User: How does a nanobody grip a site where greasy strand residues lie among acidic side chains and exposed backbone? The target is an LSM domain-containing protein from Bacillota.

Target: MTERELFDCLGKNVKIIFKDGQILEGFCEGFDTENDNAPRKASIDIRQKNSSHCVVAFADEIEKIELTDN

Starting nanobody, numbered sequentially: QVQLVESGGGLVQAGGSLRLSCAVSGRISSSYQVGWFRQAPGKEREFVATIIWGFRTALYADSVKGRFTISRDTAKNMVFLQMNSLKIEDTALYYCAVASTPLNTLNDEEEDYGYWGQGTQVTVSS

Predicted starting complex, target first:
């Protein structure tokens, strides 16, 4: 996925399909540019429903992102 | 069968840093999760962070996000927890754990982790 595609998720509910087939659904509450990360890859922060925990998912590990309506 | 050995704990001043290591013996599927949990005296064990073994994608507890980074080295069969900006509240026994079955999502529930280390103590002083 591109940095722009990740940025477009910000503030939206998404379904993320990883390159190994794993699935993550949640609200995209954060975005970090490739310059802000080590390794230098863009990332998004995903909040799963009713979770006090946050996922950091990296652009080069994501196969597909689908927008979802709650 | 998987065995886990944590190291890198110690005494550190608030604001300091530590790096915990977890040596994993045995083979882990790339879709499995390896995580860190912690238990302060008199409290229930709580989730800290987990990583998908084949990836860098990780789940963090809100109390540590931005301060702690989980990573892995698949060639050395190791998982790391880099802990920065340590607080007194981070004082705990830190456990490494491996999910007992492959998971379709990142998981913060200790019941899904079937293999545990003995823990390494982190003590943060003012």
């Amino acid at each position: 996925m591109t940095e722009r595609e990740l940025f477009d998720c910000l503030g939206k509910n998404v379904k993320i399909i990883f390159k190994d087939g794993q699935i993550l659904e949640g609200f995209c509450e954060g975005f970090d540019t490739e310059n802000d990360n080590a390794p230098r890859k863009a990332s998004i922060d995903i909040r799963q429903k009713n979770s006090s925990h946050c996922v950091v998912a990296f652009a080069d590990e994501i196969e597909k992102i689908e927008l979802t309506d709650n | 069968q998987v065995q886990l050995v944590e190291s890198g704990g110690g005494l550190v001043q608030a604001g300091g840093s530590l790096r915990l290591s977890c040596a994993v013996s045995g083979r882990i599927s790339s879709s499995y999760q390896v995580g860190w949990f912690r238990q302060a005296p008199g409290k229930e064990r709580e989730f800290v962070a987990t990583i998908i073994w084949g990836f860098r994608t990780a789940l963090y507890a809100d109390s540590v996000k931005g301060r702690f980074t989980i990573s892995r080295d698949t060639a050395k069969n190791m998982v790391f927890l880099q802990m920065n900006s340590l607080k007194i509240e981070d004082t705990a026994l830190y456990y490494c754990a491996v999910a007992s079955t492959p998971l379709n999502t990142l998981n913060d529930e200790e019941e899904d982790y079937g293999y545990w280390g003995q823990g390494t103590q982190v003590t943060v002083s003012s």

Advisor: It has to cover the hydrophobic surface while satisfying the polar groups nearby. Initially, binder A58 and Y60 pair backbones with target V56 and C54, while CDR2 reaches target F18 and E61. All structures and binding effects here are model predictions, not measurements.

User: Do F55R, R56W and L59F make the binder stick better?

Advisor: No, predicted binding is far worse. Binder F55 normally lies against target F18, R56 forms salt bridges with target D60 and E61, and L59 rests on target H53, C54 and V55. The variant has no reliable pose, so the damage cannot be apportioned.

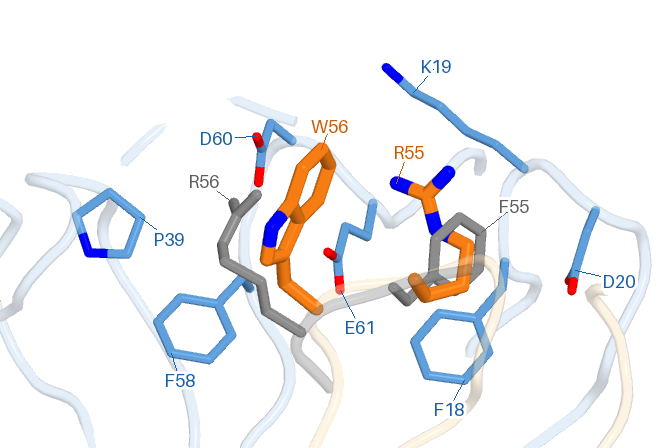
R56W and F55R overlaid on the baseline pose near target F18, D60 and E61, with old side chains gray, new ones orange and target residues blue. Only one of the repeated predictions is pictured each time, with dashes for its possible hydrogen bonds; the description keeps to bonds found in a majority of the models.

User: Would F55L, R56S and L103G make the binder better?

Advisor: Probably not; it is predicted to be worse. Serine cannot replace R56's salt bridges, and leucine shrinks the side chain covering target F18. L103 in CDR3 only grazes target Q22. The new contacts are uncertain.

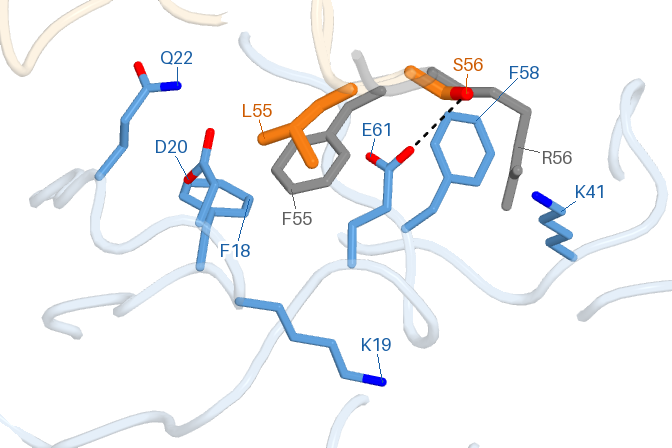
R56S and F55L near target F18, D20 and E61.

User: What is the expected affinity change for F55R, T57L and L103D?

Advisor: A large predicted decrease, without a dependable pose. Leucine lacks the hydroxyl that T57 offers target E61, and arginine brings charge beside target F18. Either could matter.

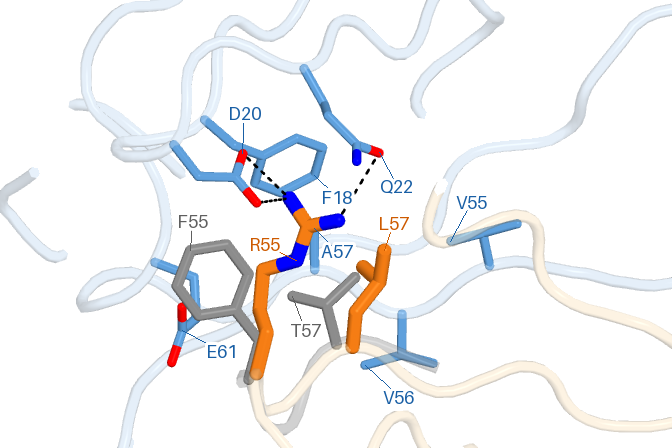
T57L and F55R near target F18, A57 and E61.

User: Would I52R, F55L and L59Y disrupt binding?

Advisor: Yes, severely, in the prediction. I52 in CDR2 only brushes target Q22, whereas L59 sits directly on the target strand, where tyrosine may be too bulky. No settled pose confirms this.

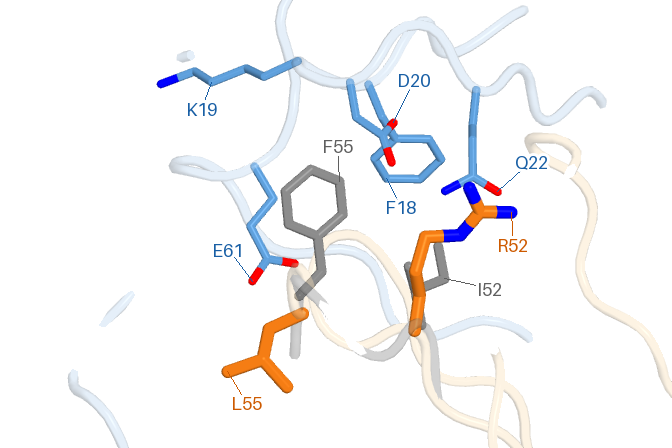
F55L and I52R overlaid on the baseline pose near target F18 and Q22.

User: Rate R56G, N104K and T105I: helps, hurts, or neutral?

Advisor: Hurts badly, as modelled, leaving the pose unresolved. N104 and T105 merely skim target Q22 and I23. Glycine removes R56's packing and salt bridges and may loosen CDR2, making it the likelier cause.

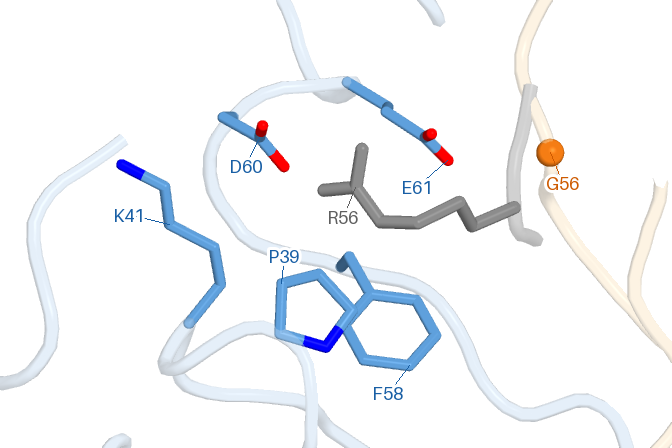
R56G overlaid on the baseline pose near target F58, D60 and E61.

User: Do R56N, T57S and L103I improve binding?

Advisor: No, predicted binding stays roughly level, so the baseline stands. N56 loses the salt bridges but hydrogen-bonds to target E61 and still contacts target P39 and F58. S57 keeps its bonds to E61 and adds one to target F58's backbone. I103 remains peripheral, while binder I52 settles against target Q22. Here the salt bridges appear replaceable.

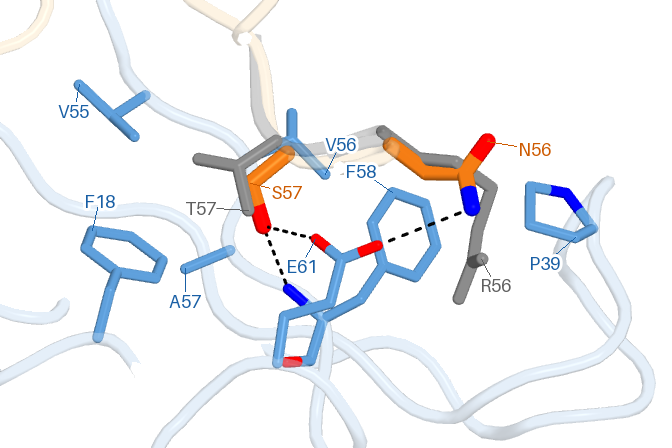
T57S and R56N near target F18, F58 and E61.

User: Would S31R, R56A and T57F make a better binder?

Advisor: Probably not; the prediction is far worse, with no clear pose. S31 in CDR1 has no steady contact to lose, but alanine and phenylalanine remove both side chains that bond to target E61.

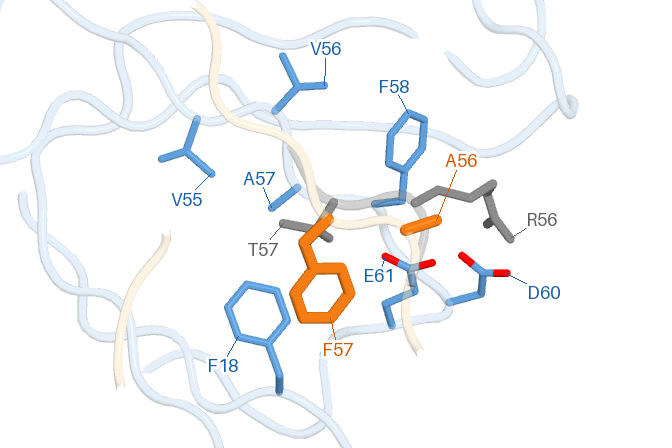
T57F and R56A overlaid on the baseline pose near target F18 and E61.

User: What affinity change is expected from R56Q, L59F and L106V?

Advisor: A steep predicted drop. Glutamine gives up R56's charge, though asparagine did too without apparent harm. Binder L59 and L106 both touch target V55, so reshaping them may spoil that fit, but the new pose is uncertain.

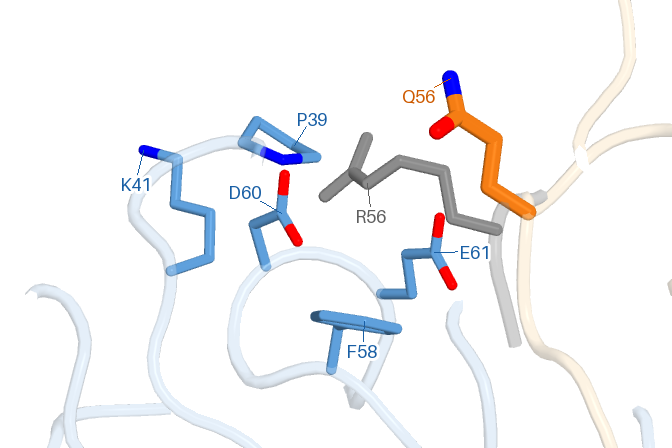
R56Q overlaid on the baseline pose near target F58, D60 and E61.

User: Would A58W, N104F and D108T disrupt binding?

Advisor: Yes, heavy disruption is predicted, and no trustworthy pose emerges. Tryptophan might crowd the backbone pairing between binder A58 and target V56. The substitutions also alter D108's hydrogen-bonding group at target H53 and enlarge peripheral N104.

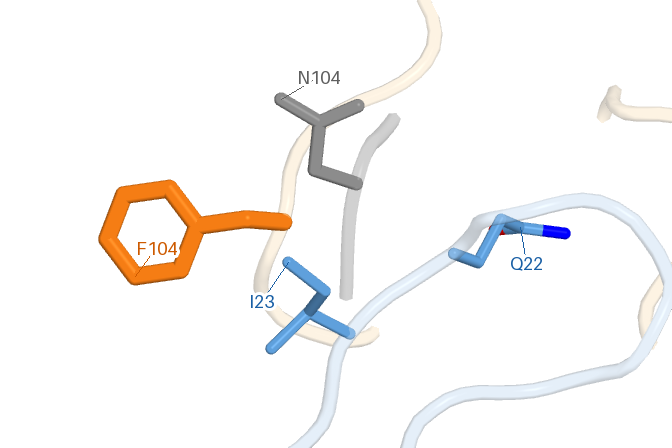
N104F overlaid on the baseline pose near target Q22 and I23.

User: How do F55L, R56S and L59F rate?

Advisor: They hurt greatly in the model, with no firm pose. The same F55L and R56S pair loses less alongside L103G, suggesting that phenylalanine fits the target strand poorly, although L103G could also be compensating.

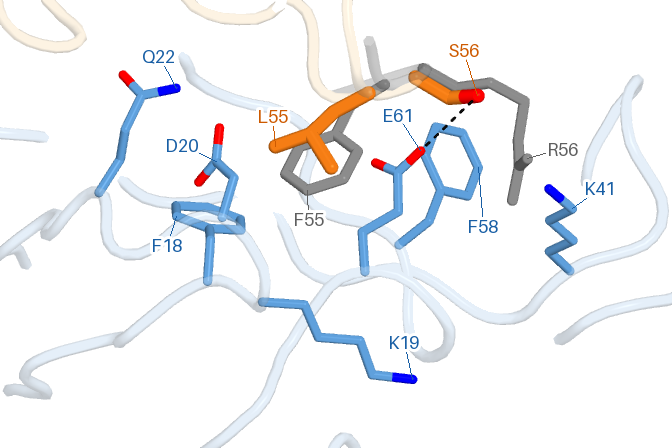
R56S and F55L near target F18, K41 and E61.

User: Do I52P, F55L and T57S make it stick better?

Advisor: Yes, predicted binding improves, and all three enter the baseline. P52 packs against target Q22 and may stiffen CDR2. L55 retains contact with target F18, D20 and E61, so a ring is unnecessary there. S57 again adds a bond to target F58's backbone. No substitution can take sole credit.

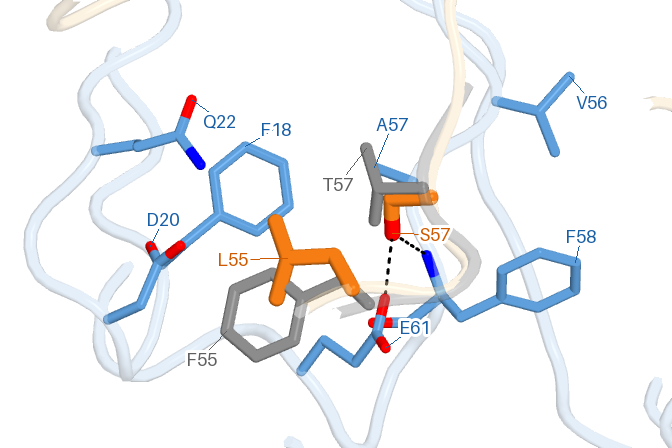
T57S and F55L near target F18, F58 and E61.

User: Would S57T, A58R and T105D improve that baseline?

Advisor: Probably not; it is computed to be far worse, with no credible pose. Threonine may forfeit the bond to target F58, but the starting design accommodates it. Arginine at the strand pairing, or aspartate near target Q22, I23 and Q48, seems more suspect.

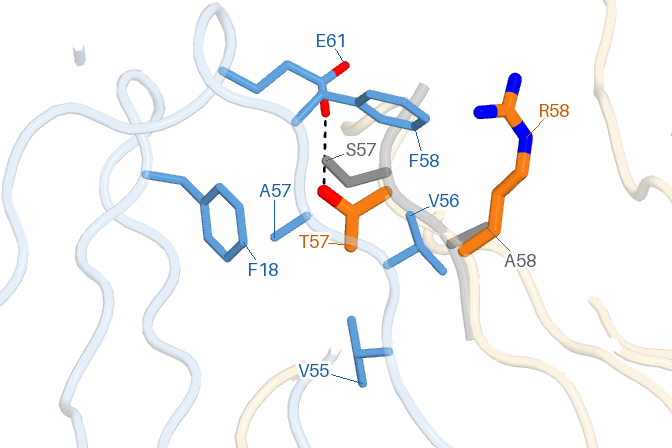
S57T and A58R near target V56, F58 and E61.

User: What is the expected affinity change for G54S, R56H and D108S?

Advisor: A predicted increase, and all three carry forward. S54 gains a hydrogen bond to target D20. H56 trades the salt bridges for a hydrogen bond to target E61 while staying against target F58. S108 preserves the bond to target H53. Compact polar groups seem to suit these spots.

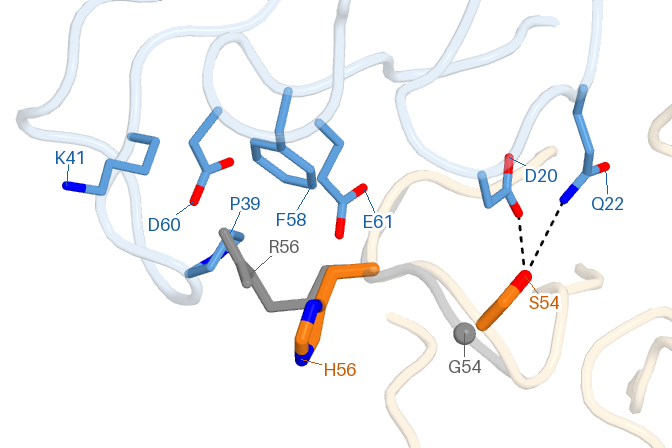
R56H and G54S near target D20, F58 and E61.

User: Would S54R, L55R and H56Q disrupt binding?

Advisor: Yes, the modelled loss is large and the pose unreliable. Arginines might seem suited to target D20 and E61, but they replace S54's short hydrogen bond and L55's hydrophobic cover of target F18. Glutamine may not reproduce H56's fit either.

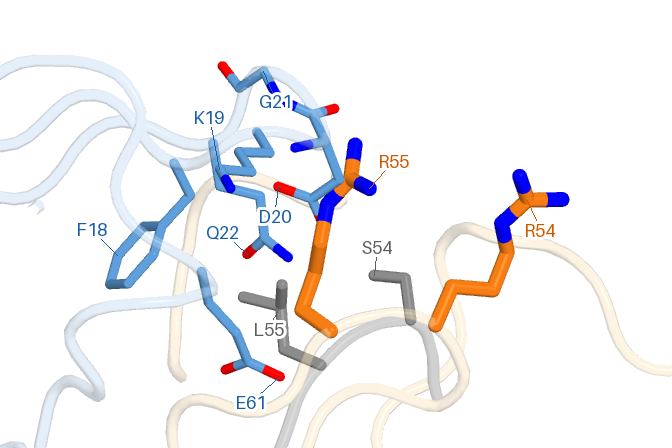
S54R and L55R overlaid on the baseline pose near target F18, D20 and E61.

User: Rate L55K, L59I and N104R.

Advisor: They hurt sharply in the prediction, with no convincing pose. Lysine again puts charge beside target F18, isoleucine changes the branching against the target strand, and arginine enlarges a marginal contact. Their effects cannot be separated.

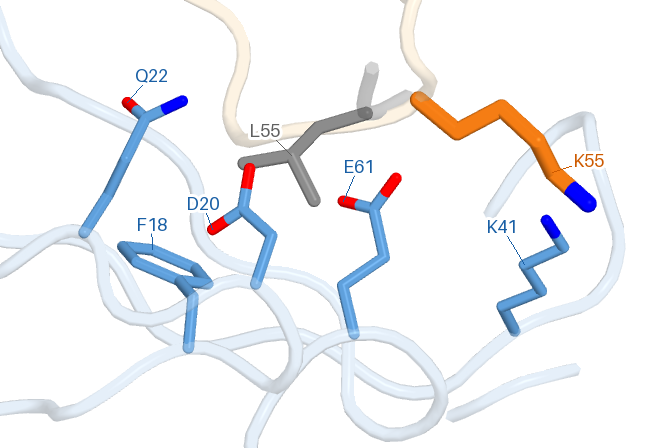
L55K near target F18, D20 and E61.

User: Do Q33T, L103P and N107F strengthen binding?

Advisor: Yes, predicted binding improves, and all three are kept. Position 107, previously without steady contact, now sets a ring against target F18, L24 and V55, and its backbone bonds to target Q48. Binder L106 gains target F18 and Q22, and E109 bonds to target S51, while S54 and L55 lose target D20. Covering the hydrophobic patch plausibly drives the gain, though T33 and P103, neither steadily touching the target, may shape the loops.

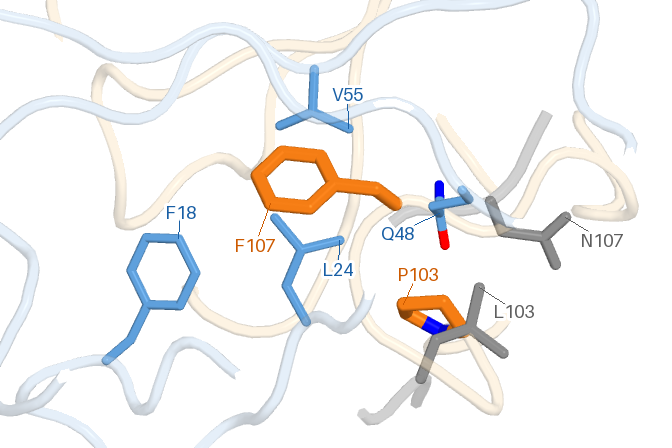
N107F and L103P with target F18, L24, Q48 and V55.

User: Which design is best overall, and what does this target want?

Advisor: The design from that step ranks far above the start, with a moderately confident predicted interface.

Final nanobody: QVQLVESGGGLVQAGGSLRLSCAVSGRISSSYTVGWFRQAPGKEREFVATIPWSLHSALYADSVKGRFTISRDTAKNMVFLQMNSLKIEDTALYYCAVASTPPNTLFSEEEDYGYWGQGTQVTVSS

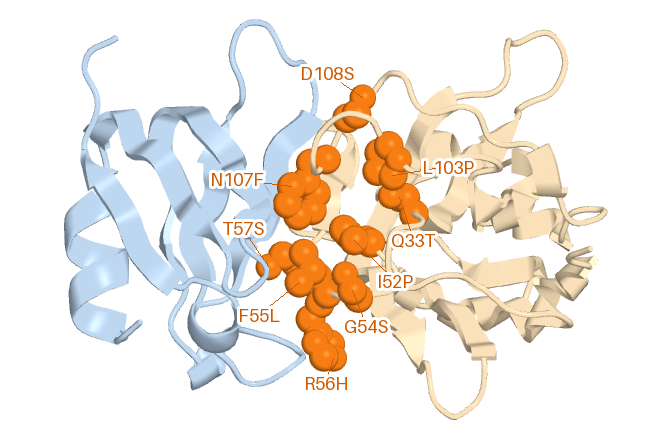
The final complex, with the target pale blue, the binder pale orange and side chains that differ from the start as orange spheres.

The predictions favor keeping the backbone pairing of binder A58 and Y60 with the target strand, and leucine at 59. Framework D62 and K65 form salt bridges with target R47 and D45, and F47 contacts target H53, though none of these is varied.

Target F18 and its neighbors favor hydrophobic cover from binder L55, L106 and F107. Target E61 favors hydrogen-bonding partners: histidine at 56, where arginine and asparagine also serve, and a small hydroxyl side chain at 57.

They argue against positive charge at 55, large hydrophobic groups at 57, bulk at 58, and aromatic rings or isoleucine at 59. Since every step combines substitutions, these preferences remain inferences.